# An antibody Fv against a DUF1508 protein

The binder covers an exposed β-strand, an adjoining loop and two helical stretches rich in basic side chains on its target, a DUF1508 domain-containing protein from Alphaproteobacteria. Every structure and every change in binding here is computed, and none is confirmed by measurement.

Target: MDKLYYERRDYSVVVKNRAPPPKAWRWEIYRAGNANPIKQSPIYFDTTAAARRAGKDALKMLLNKLFA

Starting Fv: VH: QVQLVQSGAEVKKPGSSVKVSCKASGGSISNFGIGWVRQAPGQGLEWVGSVILYLGLTNYARKFQGRVTITADKSSNIAYMELTSLRFEDTAVYYCARVVLGGIIVDDPDWEFELDVWGQGTTVTVSS VL: QSALTQPPSASGSPGQSVTISCTGTYNNIGGDSDVSWYQQHAGKVPKLMIFEDSKRPSGVPDRFSGSKSGNTASLTVSGLQAEDEADYYCSSSDTSLDANVFGGGTKLTVL

Here is the predicted structure of the unmutated complex.
């Protein structure tokens, strides 16, 4: 597997319950091997689905900036 | 670069337990996740569960909840899958595979990722 | 609704194109979950062929392509070759099961 593939795959989105309802969820981006997030959403979301979608978009933007 | 080598075949009686090991080389299991997939004879692939050590997260398919434990030991670079209360239908090849990050992980239990490096498989046979 | 449905078999002659379908529900493919495809030759371990619906890992030939529309994902193998004879599995996450799921598999035969 090539080096660029692994570098892009070192990043993941995790949706976390960090606040009480109704806006309980945020996305966080982690680098492999690091227990602390490197980026997190500026807002909280009503549902895991909304946080997941926003986090997925944020990850794509980060990867494009780092590896474009 | 990363390779996964699994423990040898096991023959077990119903009601007993099995613990399959998965040793990584070419990378640390503290830097990626390990997933487990099984395949009964002549059947398709079935998700068992996973561990992502650096996030402190595990996931178990509901079918195996209460019977499976997935762990990892960073010092030895070995992941384990233990399945208890074995039944005849647990006869299968059990694969470990590297979970490729870039998927989406919801804080327990929802997981979305792909498996890019696979171990050679461990045949577990349950017979009386 | 918790399973992904694939045809049990597919076939084609060398040089032809074959498409394998994977139909799910709103809890998985239809809910915008990413689809992966795995190839497994007889007696071998699975190999990742497609991820994120349509992307190929390095080393996978461009004659393998993936797509997704509604509840259905598709794997197309163009320019069919003898070595493409294998079992093919789709995979996606399922929010009702809180787990990954695999399709039942499709045996591709090259005539």
């Amino acid at each position: 597997m090539d080096k660029l593939y692994y570098e892009r795959r070192d990043y993941s989105v995790v949706v976390k319950n960090r606040a009480p309802p109704p806006k309980a969820w945020r996305w966080e981006i982690y680098r492999a091997g690091n227990a602390n997030p490197i980026k997190q959403s500026p807002i909280y979301f009503d549902t895991t689905a909304a946080a997941r979608r926003a986090g997925k978009d944020a990850l794509k933007m980060l990867l494009n900036k780092l590896f474009a | 670069q990363v390779q996964l080598v699994q423990s040898g075949a096991e023959v077990k009686k119903p009601g007993s337990s099995v613990k399959v090991s998965c040793k990584a080389s070419g990378g640390s299991i503290s830097n990626f996740g390990i997933g487990w997939v099984r395949q009964a004879p002549g059947q398709g692939l079935e998700w068992v569960g996973s561990v992502i050590l650096y996030l402190g997260l595990t996931n178990y398919a509901r079918k195996f909840q209460g019977r499976v434990t997935i762990t990892a030991d960073k010092s030895s670079n070995i992941a384990y899958m233990e399945l208890t209360s074995l039944r005849f239908e647990d006869t299968a090849v059990y694969y470990c595979a590297r979970v490729v990050l870039g998927g989406i992980i919801v804080d327990d239990p929802d997981w979305e990722f792909e498996l890019d490096v696979w171990g050679q498989g461990t045949t577990v046979t349950v017979s009386s | 609704q918790s399973a992904l449905t694939q045809p049990p078999s597919a076939s084609g002659s060398p040089g032809q194109s074959v498409t394998i379908s994977c139909t799910g529900t709103y809890n998985n493919i239809g809910g915008d979950s990413d689809v992966s495809w795995y190839q497994q030759h007889a007696g071998k371990v699975p190999k990742l062929m497609i991820f994120e619906d349509s992307k190929r890992p390095s080393g996978v030939p461009d004659r393998f392509s993936g797509s997704k529309s509604g509840n259905t994902a598709s794997l197309t193998v163009s320019g069919l070759q003898a070595e493409d004879e294998a079992d093919y599995y789709c995979s996606s996450s399922d929010t009702s099961l809180d787990a990954n799921v695999f399709g039942g598999g499709t045996k591709l035969t090259v005539l």

Numbering is sequential along each chain, not by an antibody scheme. Binder residues are marked heavy-chain or light-chain; all others belong to the target. Each mutant is built from, and compared with, the incumbent, the best design so far.

## 1. Heavy-chain L55P and V106M

Heavy-chain Leu55, in CDR-H2, rests against Val14 and Tyr30, and heavy-chain Val106, in CDR-H3, against Val15 and Thr48. In this mutant, the binder's predicted hold on the target is weaker, so the starting design stays. No reliable pose emerges. Proline may distort CDR-H2, or methionine may fit poorly.

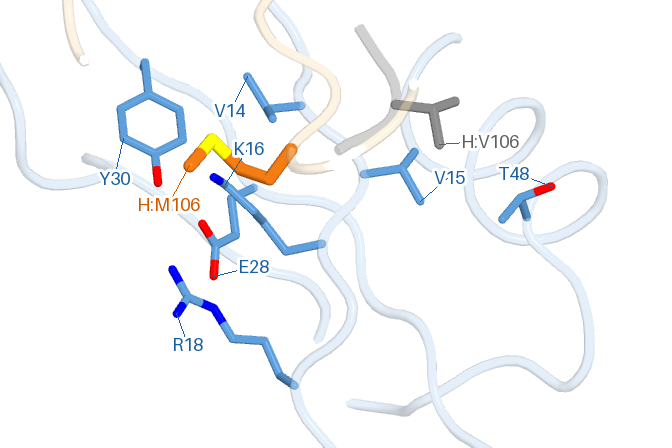
Heavy-chain V106M laid onto the earlier pose near Val15 and Thr48, with the old side chain gray, the new one orange and target residues blue. In every panel, a dashed line is a polar contact in that particular model; the discussion ignores those that don't recur across predictions.

## 2. Heavy-chain S30N and light-chain S33Y

Heavy-chain Ser30 grazes Gly33, while light-chain Ser33 has no lasting contact. The pair improves predicted affinity and is carried forward. Heavy-chain Asn30 still only grazes Gly33, but light-chain Tyr33 lies against Arg52, and light-chain Asp32 gains a backbone hydrogen bond to that arginine. Aromatic rings pack well against arginine, making tyrosine the likelier contributor, though neither swap is tested alone.

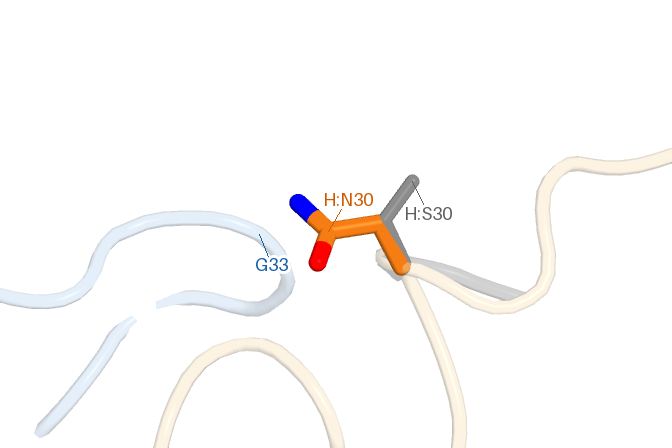
Heavy-chain S30N beside target Gly33.

## 3. Heavy-chain L55P and G102P

Heavy-chain Leu55 touches Tyr30, and the backbone of heavy-chain Gly102 hydrogen-bonds to Arg9 and Ser12. The computed effect is strongly unfavorable for binding, and both swaps are dropped. The mutant cannot be placed with confidence. Proline lacks an amide hydrogen and restricts the backbone, which could disrupt either loop.

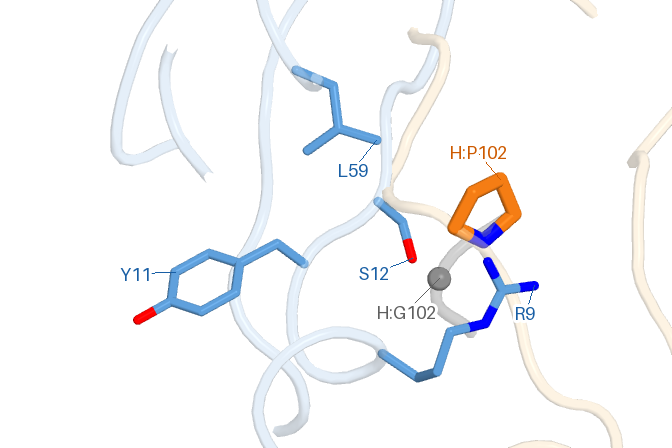
Heavy-chain G102P laid onto the earlier pose near Arg9, Tyr11 and Ser12.

## 4. Light-chain D34N and S58T

Light-chain Asp34 forms a salt bridge with Lys56, and light-chain Ser58 sits against Met1 and Asp2. Under these swaps, predicted affinity holds roughly steady, and the incumbent stays. Light-chain Asn34 only brushes Lys56, light-chain Thr58 hydrogen-bonds to Asp2, and heavy-chain Asp116 loses its hydrogen bond to Tyr6. Gains and losses may cancel.

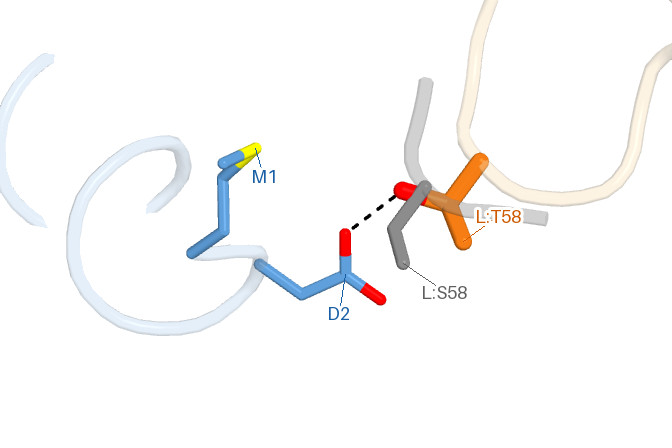
Light-chain S58T beside target Met1 and Asp2.

## 5. Heavy-chain Y54G and V106M, light-chain Y33L

Heavy-chain Tyr54 covers the loop from Ala32 to Asn34, heavy-chain Val106 meets Val15 and Thr48, and light-chain Tyr33 meets Arg52. The mutant shows much poorer predicted binding and is discarded. There is no dependable pose to inspect, but removing both rings plausibly costs much packing surface.

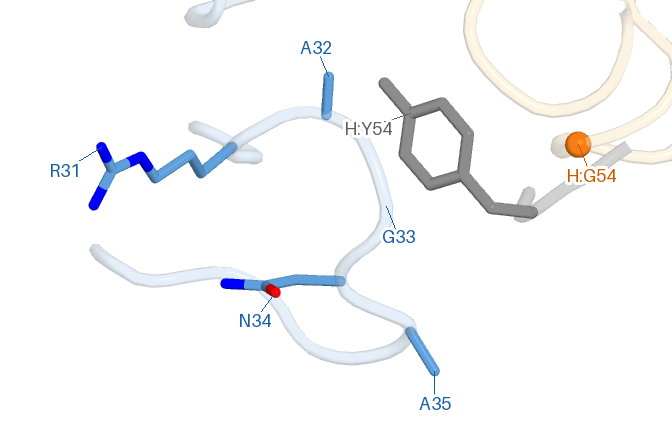
Heavy-chain Y54G beside target Ala32, Gly33 and Asn34.

## 6. Heavy-chain G103A and D107E

Heavy-chain Gly103 and Asp107 pair backbone to backbone with the target strand, at Val13 and Val15 respectively. In this mutant, the modelled hold is stronger, and it becomes the incumbent. Heavy-chain Ala103 nestles against Val13, Arg52 and Lys56, while heavy-chain Glu107 keeps only glancing contacts. Backbone bonding to Val13 passes to heavy-chain Gly102 and Ile104, though some of their earlier contacts go. The added methyl group, a shifted strand pairing, or both may explain the gain.

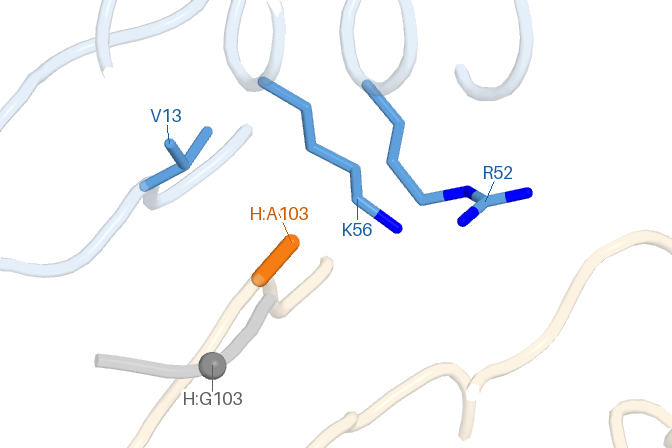
Heavy-chain G103A near Val13, Arg52 and Lys56, with the old binder laid onto the new pose.

## 7. Heavy-chain D108L and light-chain R56G

Heavy-chain Asp108 skims Thr48, and light-chain Arg56 has no stable partner. The pair improves expected affinity and is kept. Heavy-chain Leu108 still skims Thr48 and light-chain Gly56 just reaches Met1, so local contacts explain little. Elsewhere, heavy-chain Glu114 gains a salt bridge with Arg8, suggesting an indirect benefit.

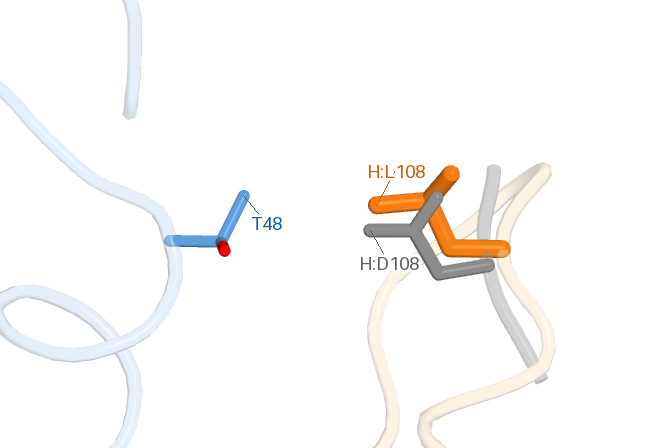
Heavy-chain D108L beside target Thr48.

## 8. Heavy-chain L101G, light-chain G31Y and E52D

Heavy-chain Leu101 lies on Ser12 and makes a backbone hydrogen bond to Arg8. Light-chain Gly31 bonds similarly to Arg52, and light-chain Glu52 forms a salt bridge with Arg8. The predicted effect is strongly unfavorable, and the incumbent stands.

The pose shifts. Heavy-chain Gly101 merely brushes Tyr11, light-chain Tyr31 meets Ala49, and light-chain Asp52 pairs with Lys56. Heavy-chain Gly102 loses its bond to Val13, and heavy-chain Glu114 its bridge to Arg8. Loosening the grip on both the strand and Arg8 probably outweighs the new contacts.

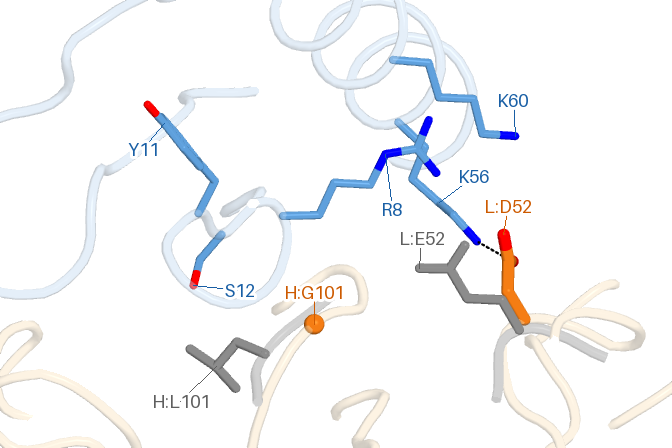
Heavy-chain L101G and light-chain E52D with target Arg8, Tyr11, Ser12 and Lys56.

## 9. Heavy-chain D116W and light-chain S58G

Heavy-chain Asp116 hydrogen-bonds to Tyr5 and forms a salt bridge with Arg9; light-chain Ser58 hydrogen-bonds to Tyr6. Under these swaps, computed affinity goes down, and neither is kept. Heavy-chain Trp116 leans on Tyr5 and Arg9, and light-chain Gly58 hardly reaches Tyr5. Packing apparently fails to replace the polar bonds to this helix.

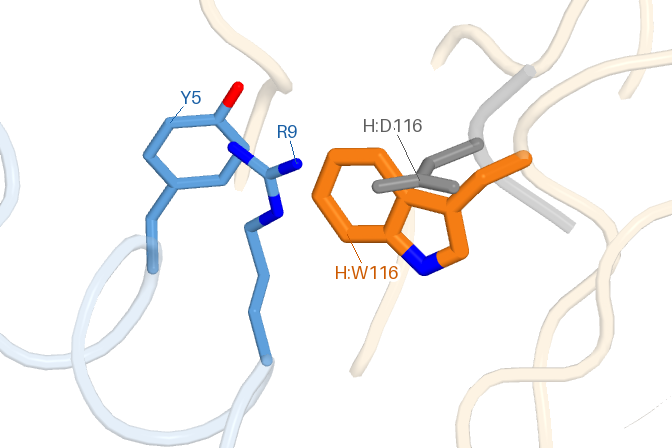
Heavy-chain D116W beside target Tyr5 and Arg9.

## 10. Heavy-chain I105N and E114V

Heavy-chain Ile105 sits against Val15 and Thr48, and heavy-chain Glu114 pairs with Arg8. The mutant shows far poorer modelled binding and is set aside. Heavy-chain Asn105 makes only faint contact, heavy-chain Val114 has no steady partner, and light-chain Glu52 also loses its bridge to Arg8. A polar amide on a largely nonpolar patch and the lost charge pairing could each be costly.

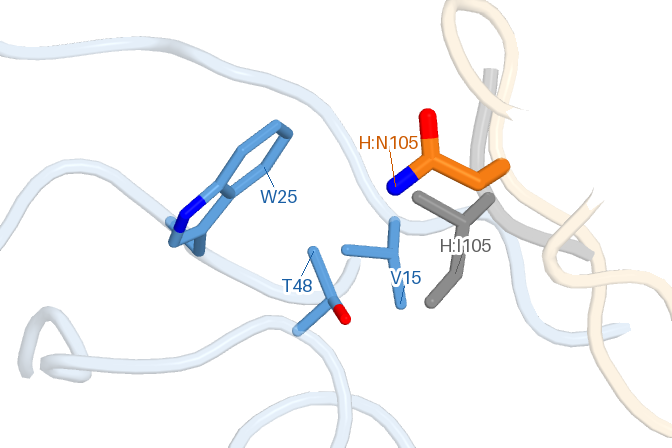
Heavy-chain I105N near target Val15, Trp25 and Thr48.

## 11. Heavy-chain R98W and light-chain Y33W

Heavy-chain Arg98 lies near the like-charged Arg9, and light-chain Tyr33 rests on Arg52. The pair weakens predicted affinity and is dropped. Heavy-chain Trp98 grazes Arg9, and light-chain Trp33 still covers Arg52. These contacts do not explain the loss, since a repulsion is removed; either bulky ring may fit its own surroundings poorly.

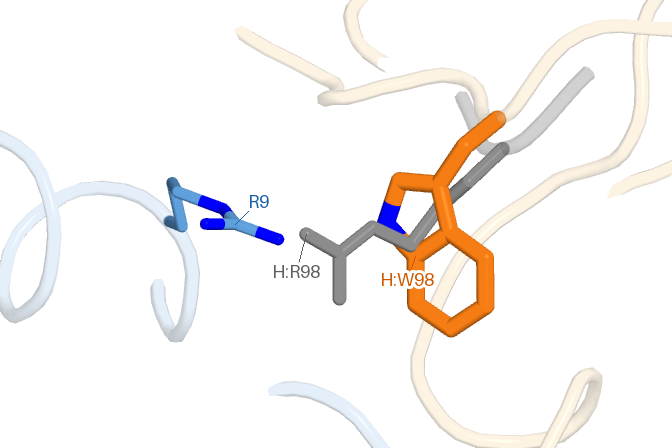
Heavy-chain R98W beside target Arg9.

## 12. Light-chain Y33W and S58V

Light-chain Tyr33 contacts Arg52, and light-chain Ser58 hydrogen-bonds to Tyr6. The expected effect is unfavorable for binding, so the incumbent remains. Light-chain Trp33 keeps the arginine contact, while light-chain Val58 touches Met1 and Tyr6 without a hydrogen bond. A hydroxyl may matter at light-chain 58, given the earlier threonine and glycine mutants, but the tryptophan shared with mutant 11 is also suspect.

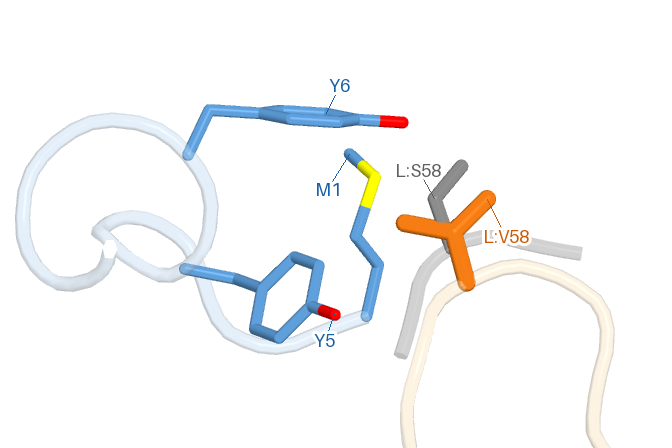
Light-chain S58V near target Met1, Tyr5 and Tyr6.

## 13. Heavy-chain N31K, G102L and V106E

Heavy-chain Asn31 brushes Ala32 and Gly33. Heavy-chain Gly102 pairs with the backbone of Val13, and heavy-chain Val106 with that of Val15 while touching Lys16. In this mutant, the predicted hold is stronger, and all three swaps are carried forward.

The backbone bonds survive. Heavy-chain Lys31 settles against Ala32, heavy-chain Leu102 reaches Arg8 and Lys56, and heavy-chain Glu106 adds a salt bridge with Arg18. The gain probably comes from adding side-chain contacts to intact strand pairing. Unlike the earlier proline, leucine keeps its amide hydrogen, and unlike methionine, glutamate offers a complementary charge.

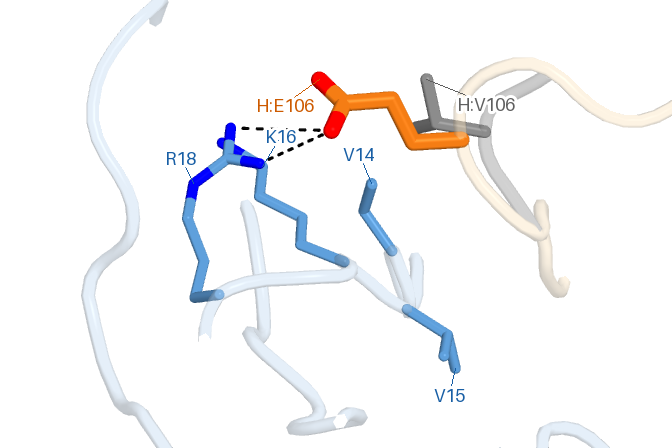
Heavy-chain V106E near target Val15, Lys16 and Arg18.

## 14. Heavy-chain I104V and I105V

Heavy-chain Ile104 bonds to the backbones of Val13 and Val15 and lies against Val14; heavy-chain Ile105 touches Val15, Thr48 and Arg52. Under these swaps, modelled affinity goes up, giving a new incumbent. Heavy-chain Val104 keeps the same contacts, and heavy-chain Val105 fits against Val15, Trp25 and Thr48. Heavy-chain Leu101 gains a backbone hydrogen bond to Ser12, and heavy-chain Asp110 a salt bridge with Arg52. Smaller β-branched side chains may let the loop seat more closely.

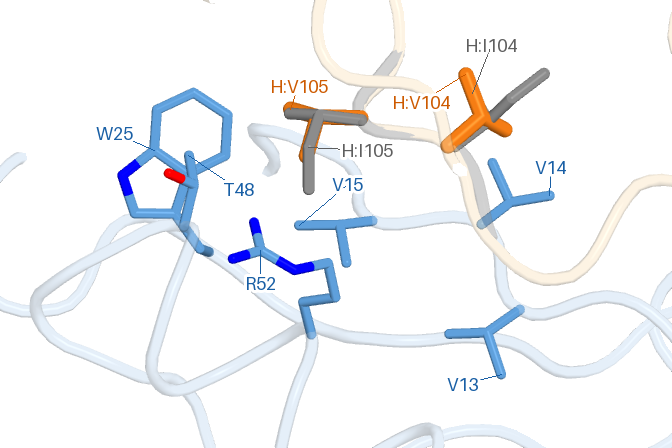
Heavy-chain I104V and I105V near target Val13, Val14, Val15, Trp25 and Thr48.

## 15. Heavy-chain V100E and V105L

Heavy-chain Val100 leans on Arg9, and heavy-chain Val105 on Val15, Trp25 and Thr48. The mutant shows much poorer predicted binding and is discarded. Heavy-chain Glu100 gains a salt bridge with Arg9, but heavy-chain Leu105 loses Trp25. The newly gained Ser12 and Arg52 bonds vanish, as does a bridge from light-chain Lys55 to Asp2. Leucine's shape may unseat the loop, or burying glutamate may cost more than its bridge repays.

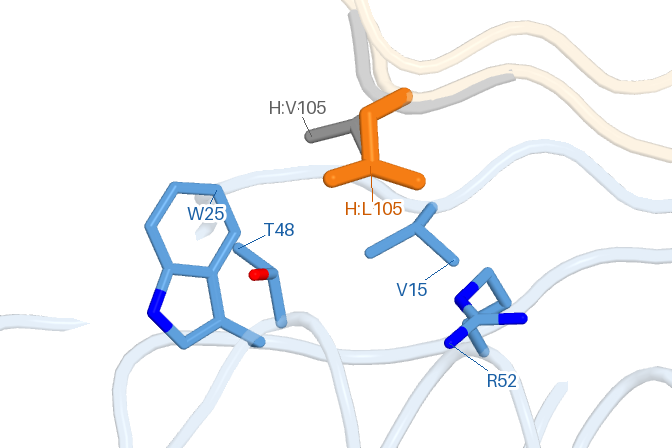
Heavy-chain V105L near target Val15, Trp25, Thr48 and Arg52.

## 16. Heavy-chain W111F and E114Y

Heavy-chain Trp111 has no persistent target contact, and heavy-chain Glu114 now only grazes Tyr5. The pair weakens computed affinity and is not kept. Heavy-chain Phe111 also lacks a partner, and heavy-chain Tyr114 skims Arg9. Elsewhere, the Ser12 and Arg52 bonds are again lost, and heavy-chain Leu55 leaves Val14. The original residues may support the shape of CDR-H3.

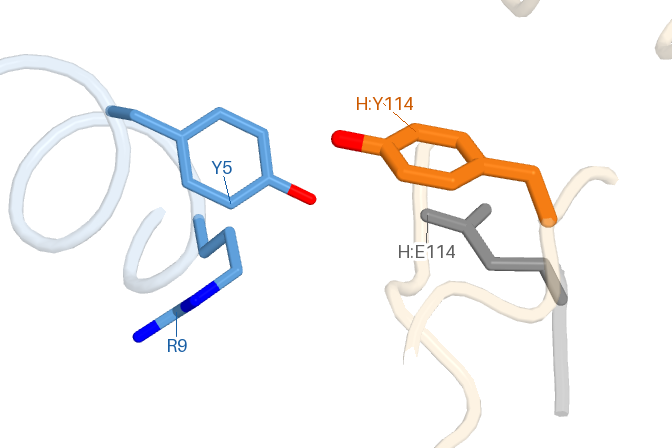
Heavy-chain E114Y near target Tyr5 and Arg9.

## What this target wants

Mutant 14 is the best design overall, with far better predicted binding than the start and a confidently modelled interface. It carries heavy-chain S30N, N31K, G102L, G103A, I104V, I105V, V106E, D107E and D108L, with light-chain S33Y and R56G.

Final Fv: VH: QVQLVQSGAEVKKPGSSVKVSCKASGGSINKFGIGWVRQAPGQGLEWVGSVILYLGLTNYARKFQGRVTITADKSSNIAYMELTSLRFEDTAVYYCARVVLLAVVEELPDWEFELDVWGQGTTVTVSS VL: QSALTQPPSASGSPGQSVTISCTGTYNNIGGDYDVSWYQQHAGKVPKLMIFEDSKGPSGVPDRFSGSKSGNTASLTVSGLQAEDEADYYCSSSDTSLDANVFGGGTKLTVL

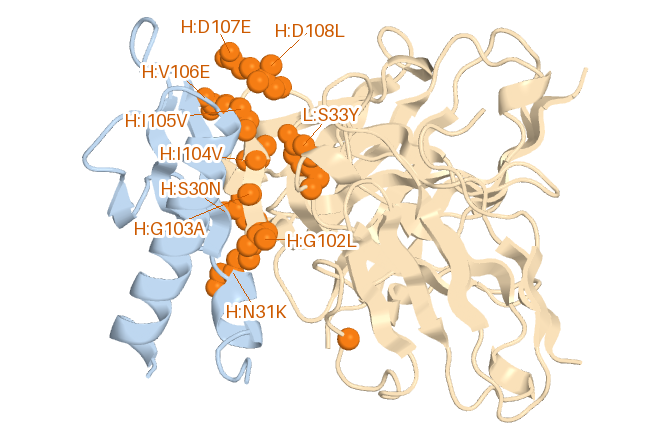
The final complex, with the target pale blue, the binder pale orange and side chains that differ from the start as orange spheres.

Because swaps always come in groups, preferences at single positions are inferences. Above all, the predictions favor a CDR-H3 that pairs with the target strand, with heavy-chain 102, 104 and 106 bonding to the backbones of Val13 and Val15. Along this heavy-chain stretch they favor leucine at 101 and 102, alanine at 103, compact valines at 104 and 105, and glutamate at 106 facing Arg18.

Around that core, they favor acids facing the basic helices: heavy-chain Asp110, Glu112 and Asp116, and light-chain Asp32 and Glu52. Heavy-chain Tyr54 and Leu55 supply packing on the Ala32 loop and nearby strands, and light-chain Tyr33 on Arg52.

The predictions argue against proline at heavy-chain 55 or 102, glycine in place of packing side chains, asparagine or leucine at heavy-chain 105, tryptophan at light-chain 33, and losing the acids at heavy-chain 114 and 116. A new salt bridge appears worthwhile only when the surrounding packing and backbone bonds survive.